# Fitting a minibinder to the copper chaperone PCu(A)C

This site on PCu(A)C from Rhodoblastus posed a mixed chemical problem. A binder had to accommodate flexible methionine side chains, the backbone hydrogen-bonding groups of a strand edge, and scattered charges that are costly to shield from water.

Target sequence: MKLPPLFAATALLLAVAGPAAAQTGAVRVDHPWSRATPAGATAGAAYMTIENVGNADDRLTGVSSDIAATTEIHEMKMADGVMKMRAVTDGLAVPAHGAVALKPGGYHVMLVGLKKPLKTGETVILTLDFAKAGKVEVSAPVMDMTSTGPKMERMKMH

Starting binder, 63 residues: MRKNIEVEVTFEEFKKRNPKLLRKYERRGEKPLKDKELQELLEEILVKMSKILIERYEEALKQ

Every structure and every verdict on binding came from prediction, not measurement. Each design was made from the best one so far, called the parent. Below, target residues are identified as such, and all others belong to the binder.

## The paired strands and their flank

The first design carried V7→W/E8→Y/E43→T. In the binder's strand, V7 had packed against target M85 and paired with its backbone, while E8 lay against target V82 and K84. E43, in helix 3, touched target T148. The design underperformed badly in silico and could not be placed reliably. Two bulky aromatics may have crowded the strand pairing.

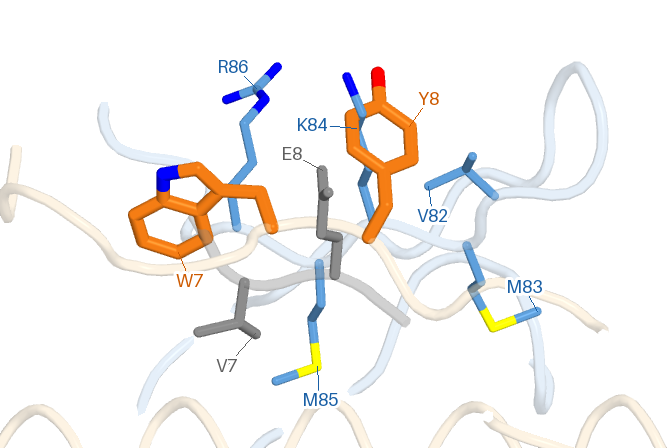
E8→Y and V7→W overlaid on the parent's pose near target V82 to R86, with old side chains gray, new ones orange and target residues blue. These views use one predicted model apiece and draw its polar contacts as dashes; the description keeps to bonds found in a majority of the models.

In F11→I/K31→L, F11 had packed against target G81 and shared a backbone hydrogen bond with it, while loop residue K31 had no steady partner. The pair was predicted to weaken binding greatly. I11 kept those contacts and added target M78, and L31 grazed target M78, P104 and G105, but the binder sat differently. The new leucine may have encouraged a poorer arrangement.

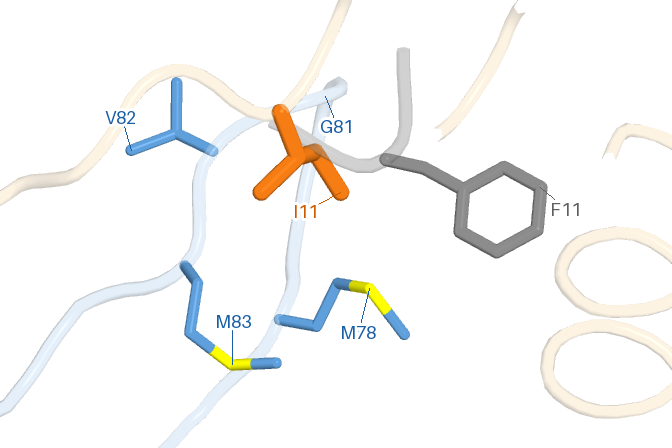
F11→I beside target M78, G81, V82 and M83.

## The far end of helix 3

K20→E/Y57→F changed a helix 2 residue without steady target contacts and a tyrosine that hydrogen-bonded to target E72 while packing against target H74, M85 and M110. This design outperformed the parent in silico and replaced it. F57 lost the hydrogen bond but extended its packing to target V112, and K51 gained a hydrogen bond to the backbone of target M145. Phenylalanine plausibly suited this largely nonpolar patch, although E20, still without a partner, could have helped indirectly.

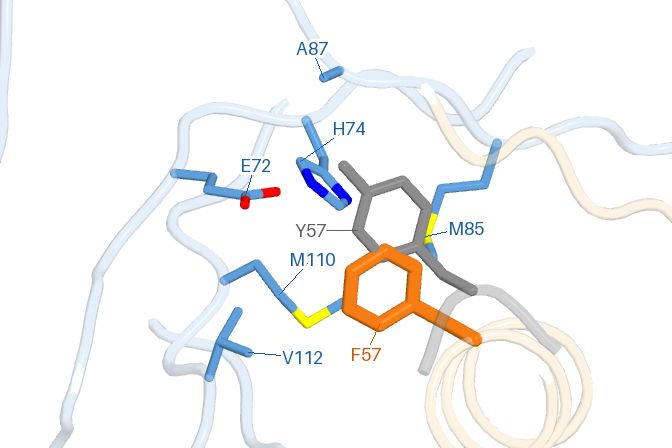
Y57→F among target E72, H74, M85, M110 and V112.

Next came R2→K/S50→D/F57→Y. R2 had formed a salt bridge with target E72, S50 had touched target M76 and hydrogen-bonded to the backbone of target G105, and F57 had occupied the nonpolar patch. The substitutions were predicted to diminish binding. D50 and Y57 gained hydrogen bonds to target Y47 and E72, respectively, but K2 lost the salt bridge. That loss, or partial burial of the aspartate, may have outweighed the gains.

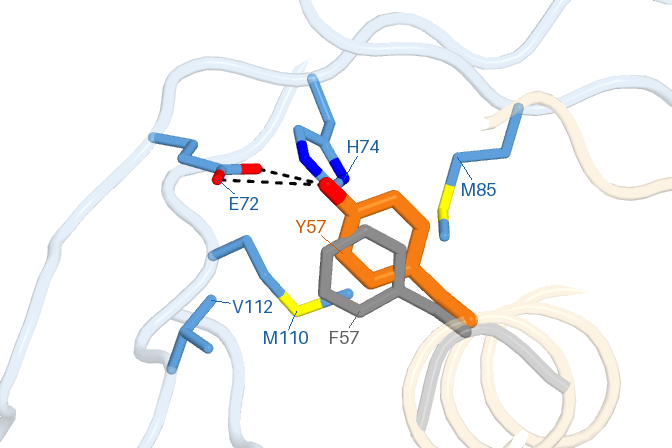
F57→Y beside target E72, H74, M85, M110 and V112.

Before N4→L/E8→I/E58→M, N4 had brushed target R86 and A87, E8 had rested on target V82 and K84, and E58 had hydrogen-bonded to the backbone of target T42 and A43. The design underperformed in silico. I8 kept the same neighbors and L4 grazed target T89. M58 packed against target T42, A43 and V112 without the hydrogen bonds, whose loss was a plausible cause.

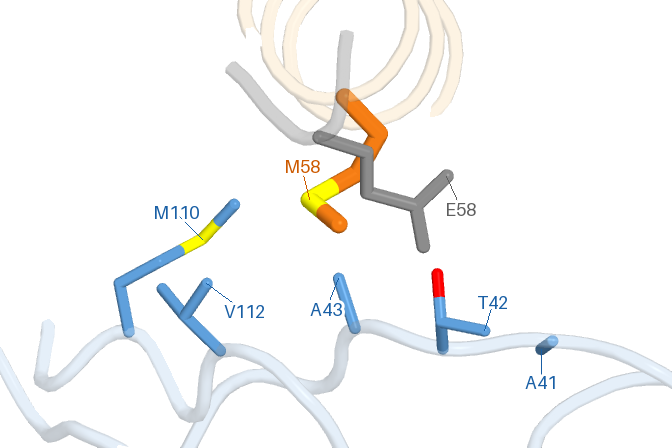
E58→M near target A41, T42, A43 and V112.

## The methionine-rich surface

L53→W/E58→M combined the same replacement of the hydrogen-bonding glutamate with enlargement of a leucine nestled among target M76, M83 and M85. Predicted binding weakened sharply, and no dependable pose emerged. Tryptophan was probably too large even for flexible methionines, although it was not tested alone.

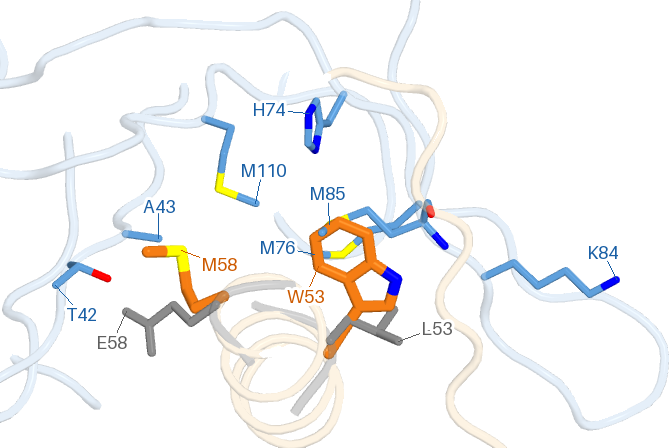
L53→W and E58→M overlaid on the parent's pose near target T42, A43, M76 and M85.

V9→S/I54→L altered a strand residue paired with the backbone of target M83 and a helix residue touching target A43, M76 and M110. In silico, the design underperformed by a wide margin, and its placement was uncertain. Serine favors strands less than valine does, and leucine branches differently from isoleucine, so either could have spoiled the fit.

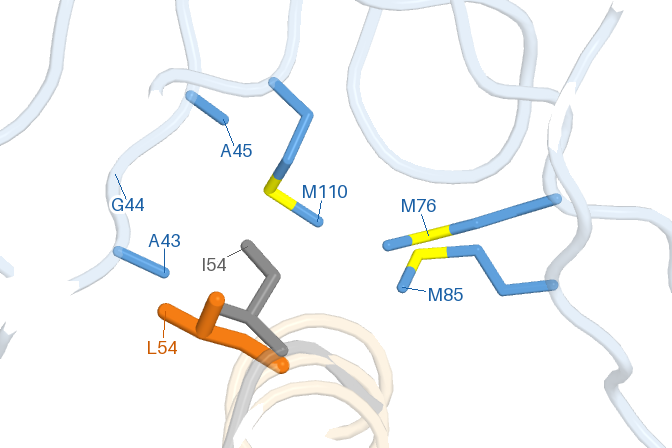
I54→L overlaid on the parent's pose near target A43, M76, M85 and M110.

In M1→S/V9→I/M49→F, M1 had lacked a steady partner, V9 had paired with target M83, and M49 had lain against target M78 and M83. The combination was predicted to strengthen binding and became the parent. The new residues kept the same partners, so the contacts alone did not explain the gain. Isoleucine preserved a strand-favoring shape, and a rigid aromatic ring may have packed better against the methionines.

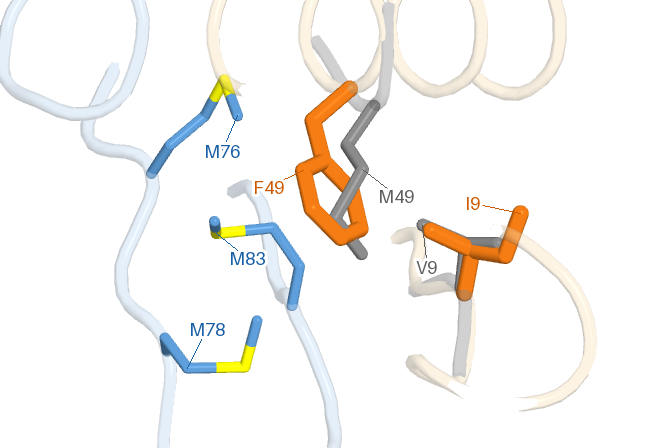
M49→F and V9→I beside target M76, M78 and M83.

## The amino-terminal contacts

R2→H/T10→S replaced the arginine paired with target E72 and a threonine that skimmed target G81 and V82. Predicted binding was essentially unchanged, and the parent was kept. H2 hydrogen-bonded to target T70 and E72, perhaps compensating for the salt bridge, while S10 remained peripheral.

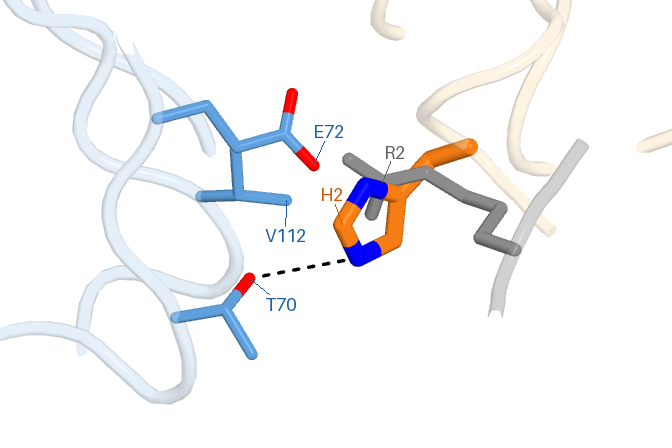
R2→H near target T70, E72 and V112, with the parent overlaid on the new pose.

T10→S/F11→I changed two neighbors that both lay by target G81. The design matched the parent in silico. I11 again retained the backbone hydrogen bond and reached target M78. This tolerance pointed toward K31→L as the earlier liability, although the parent had changed since then.

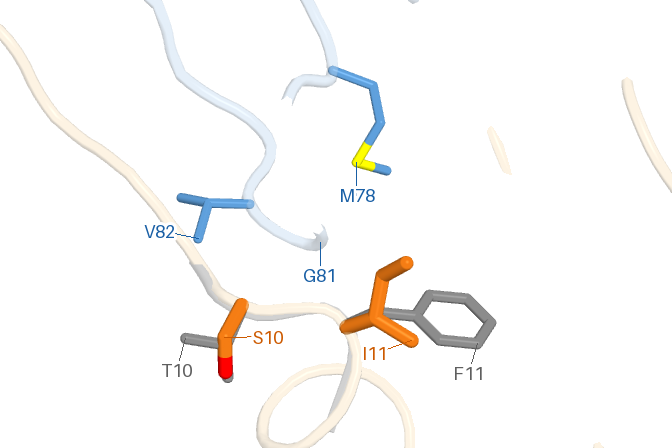
F11→I and T10→S beside target M78, G81 and V82.

R2→N/F11→I/F57→Y involved the salt bridge to target E72, the contact with target G81 and the ring in the nonpolar patch. Little changed in predicted binding. N2 had no steady partner, I11 added target M78, and Y57 exchanged packing on target V112 for a hydrogen bond to target E72. Apparently neither the salt bridge nor phenylalanine at 57 was indispensable.

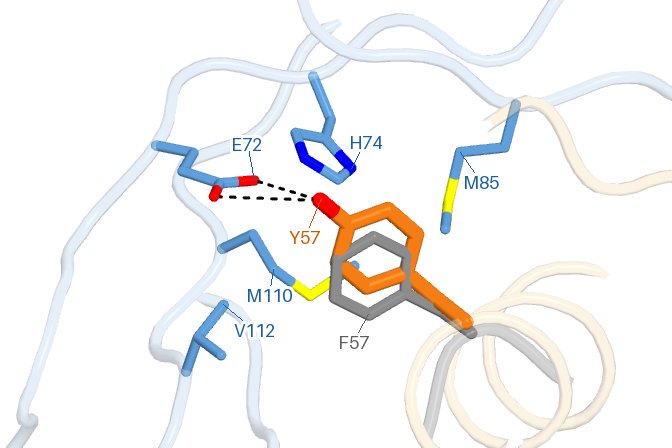
F57→Y among target E72, H74, M85, M110 and V112.

## Helix 3 and the charged rim

In E43→K/S50→Y/F57→Y, E43 had touched target T148, the small S50 had sat against target M76, and F57 had filled its usual patch. The set was predicted to diminish binding severely. Y50 reached target A45, M85 and H108, and Y57 hydrogen-bonded to target E72 and H74. K43 kept its contact, but V47 lost target P104 and T148, and F49 lost target M78. The bulky Y50 may have levered the helix out of position.

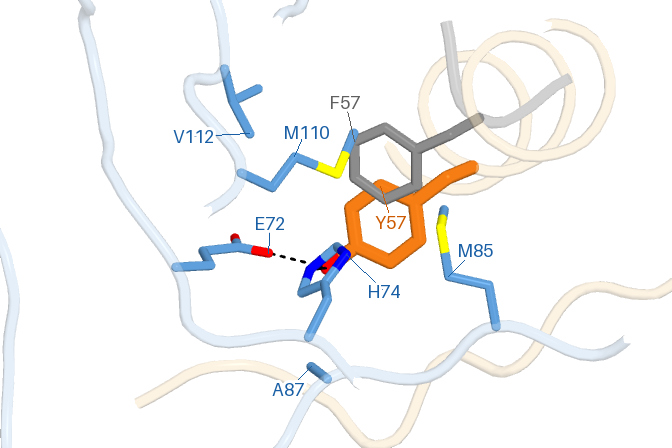
F57→Y near target E72, H74, M85, A87, M110 and V112.

R2→H/F11→I/R27→K revisited the partners of target E72 and G81 and changed a helix 2 arginine with no lasting target contact. It performed on a par with the parent in silico. H2 hydrogen-bonded to target E72 and touched target V112, I11 reached target M78, and K27 stayed unengaged. These exchanges seemed to leave the central packing intact.

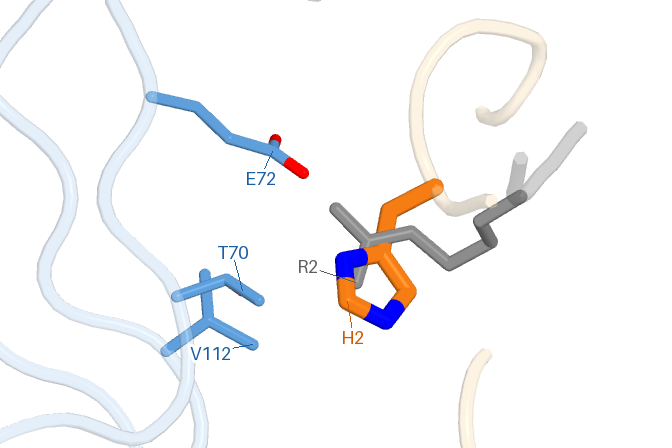
R2→H beside target T70, E72 and V112, with the parent superimposed on the new pose.

F11→I/V47→D paired the substitution beside target G81 with replacement of a valine lying against target R35, P104 and T148. Predicted binding held steady. I11 behaved as before, and D47 traded the valine's packing for a salt bridge with target R35. K51 also approached that arginine, so repulsion and lost packing may have offset the new attraction.

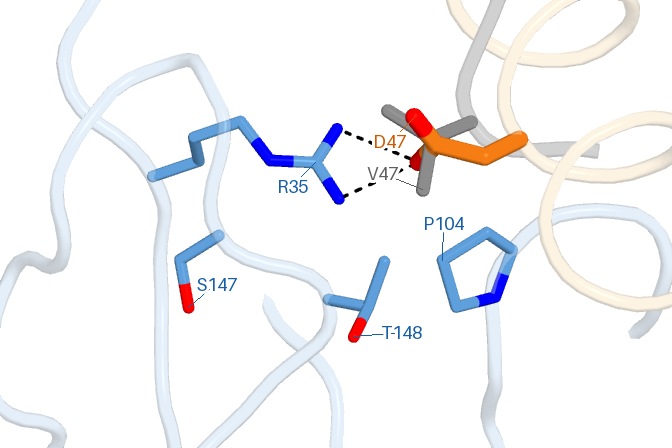
V47→D near target R35, P104, S147 and T148.

F49→L/L53→F swapped two side chains a helical turn apart. F49 had covered target M78 and M83, and L53 had touched target M76, M83, K84 and M85. The swap underperformed heavily in silico. F53 kept the leucine's partners, but L49 lost target M78, V47 lost target P104 and T148, and K51 lost its hydrogen bond. With composition unchanged, the placement of bulk appeared to matter more than overall hydrophobicity.

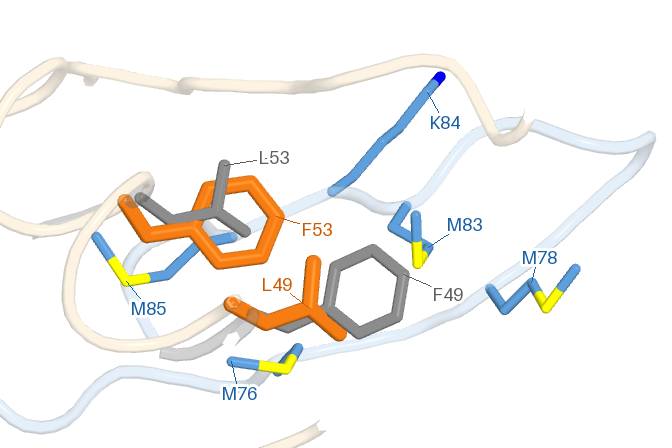
L53→F and F49→L against target M76, M78, M83, K84 and M85.

## The margins of the interface

R2→H/K3→N changed the partner of target E72 and an adjacent lysine with no steady contact. The pair was predicted neither to boost nor to diminish binding appreciably. H2 hydrogen-bonded to target E72 through both backbone and side chain, and N3 touched target T89. Extra contacts from a terminal loop were perhaps worth little.

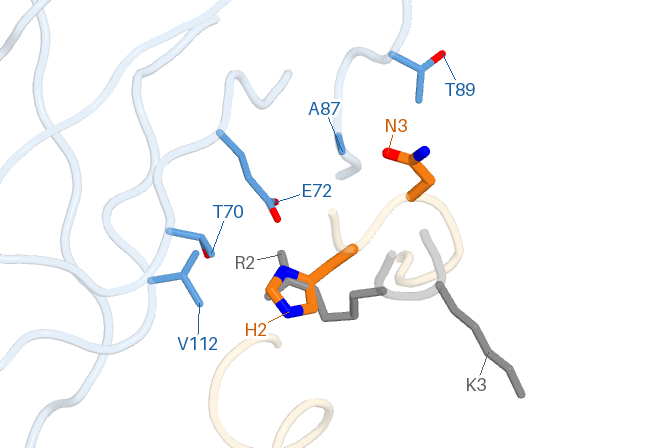
R2→H and K3→N near target E72, T89 and V112, with the parent overlaid on the new pose.

In T10→V/E58→L, the threonine had only brushed target G81 and V82, whereas the glutamate had hydrogen-bonded to the backbone of target T42 and A43. A large weakening of binding was predicted, with no reliable pose. Leucine's side chain cannot accept hydrogen bonds, making position 58 the likelier cause, in keeping with both methionine designs.

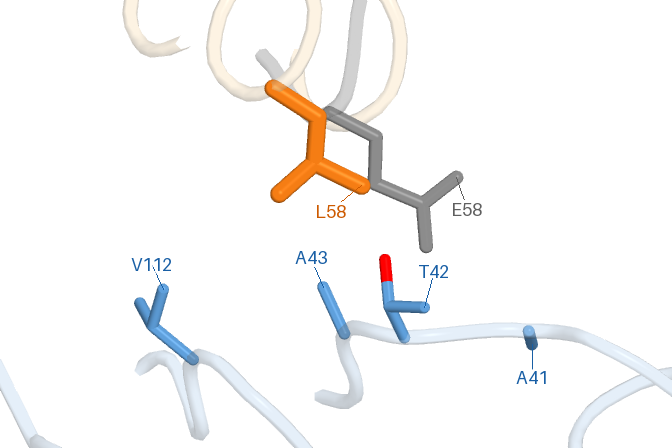
E58→L beside target A41, T42, A43 and V112.

R2→H/P32→G/V47→D replaced the arginine at target E72, a loop proline without steady contacts, and the valine at target R35, P104 and T148. The design ran level with the parent in silico. H2 hydrogen-bonded to target E72, G32 stayed unengaged, and D47 formed a salt bridge with target R35 while touching target T148. K51 again approached the same positive charge, possibly cancelling the benefit.

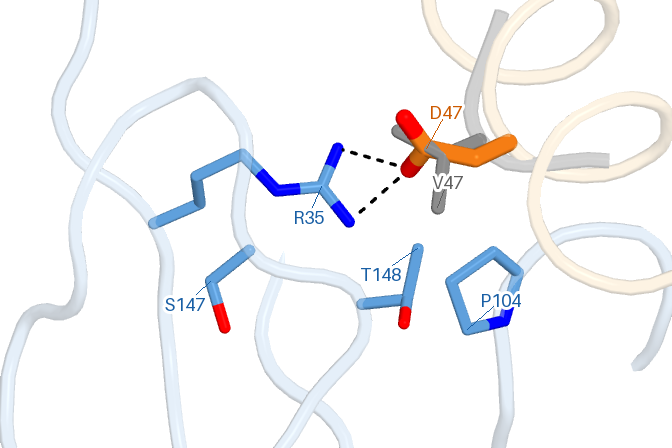
V47→D beside target R35, P104, S147 and T148.

E20→K/K34→Y altered helix 2 and a loop, at positions that had no steady hold on the target. The substitutions were predicted to weaken binding. Neither new residue engaged the target, so direct contacts offered no explanation. An effect on the binder's own fold or charge balance was possible.

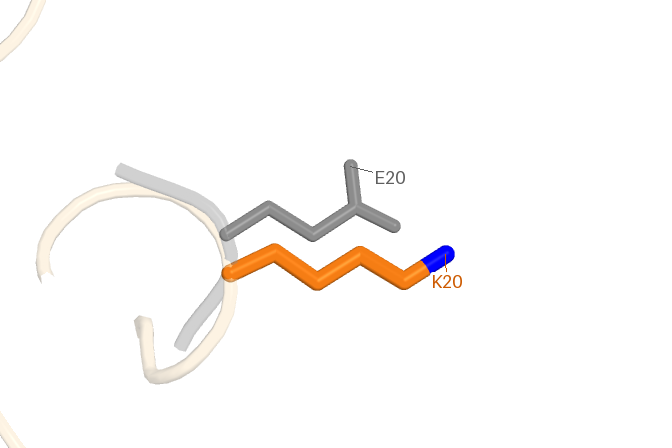
E20→K, with no target residue near enough to be drawn.

## What the target wants from a binder

The best design carried M1→S/V9→I/K20→E/M49→F/Y57→F. It far outperformed the starting binder in silico, and its interface was predicted with confidence.

Final sequence: SRKNIEVEITFEEFKKRNPELLRKYERRGEKPLKDKELQELLEEILVKFSKILIERFEEALKQ

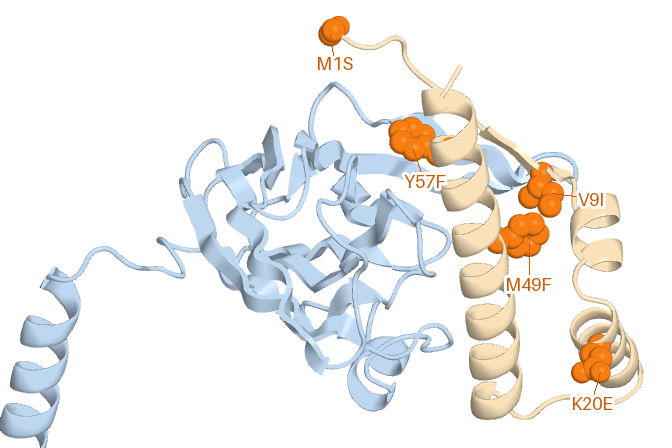
The final complex, with the target pale blue, the binder pale orange and side chains that differ from the start shown as orange spheres.

The predictions favored a strand paired with the backbone of target M85 and M83, with β-branched residues at binder positions 7 and 9. Alongside it, they favored a helix covering the methionines with an aromatic ring at 49, a small neutral residue at 50, leucine at 53, isoleucine at 54 and a ring at 57. Glutamate at 58 held the backbone of target T42 and A43. Glutamate at 20 also accompanied better predictions, despite lacking a target partner. Because substitutions came in groups, these assignments remained inferences.

Positions 2, 11 and 47 allowed some freedom, accepting histidine or asparagine, isoleucine, and aspartate, respectively. The predictions disfavored designs with large aromatics in the strand, extra bulk at 50 or 53, or a nonpolar residue at 58.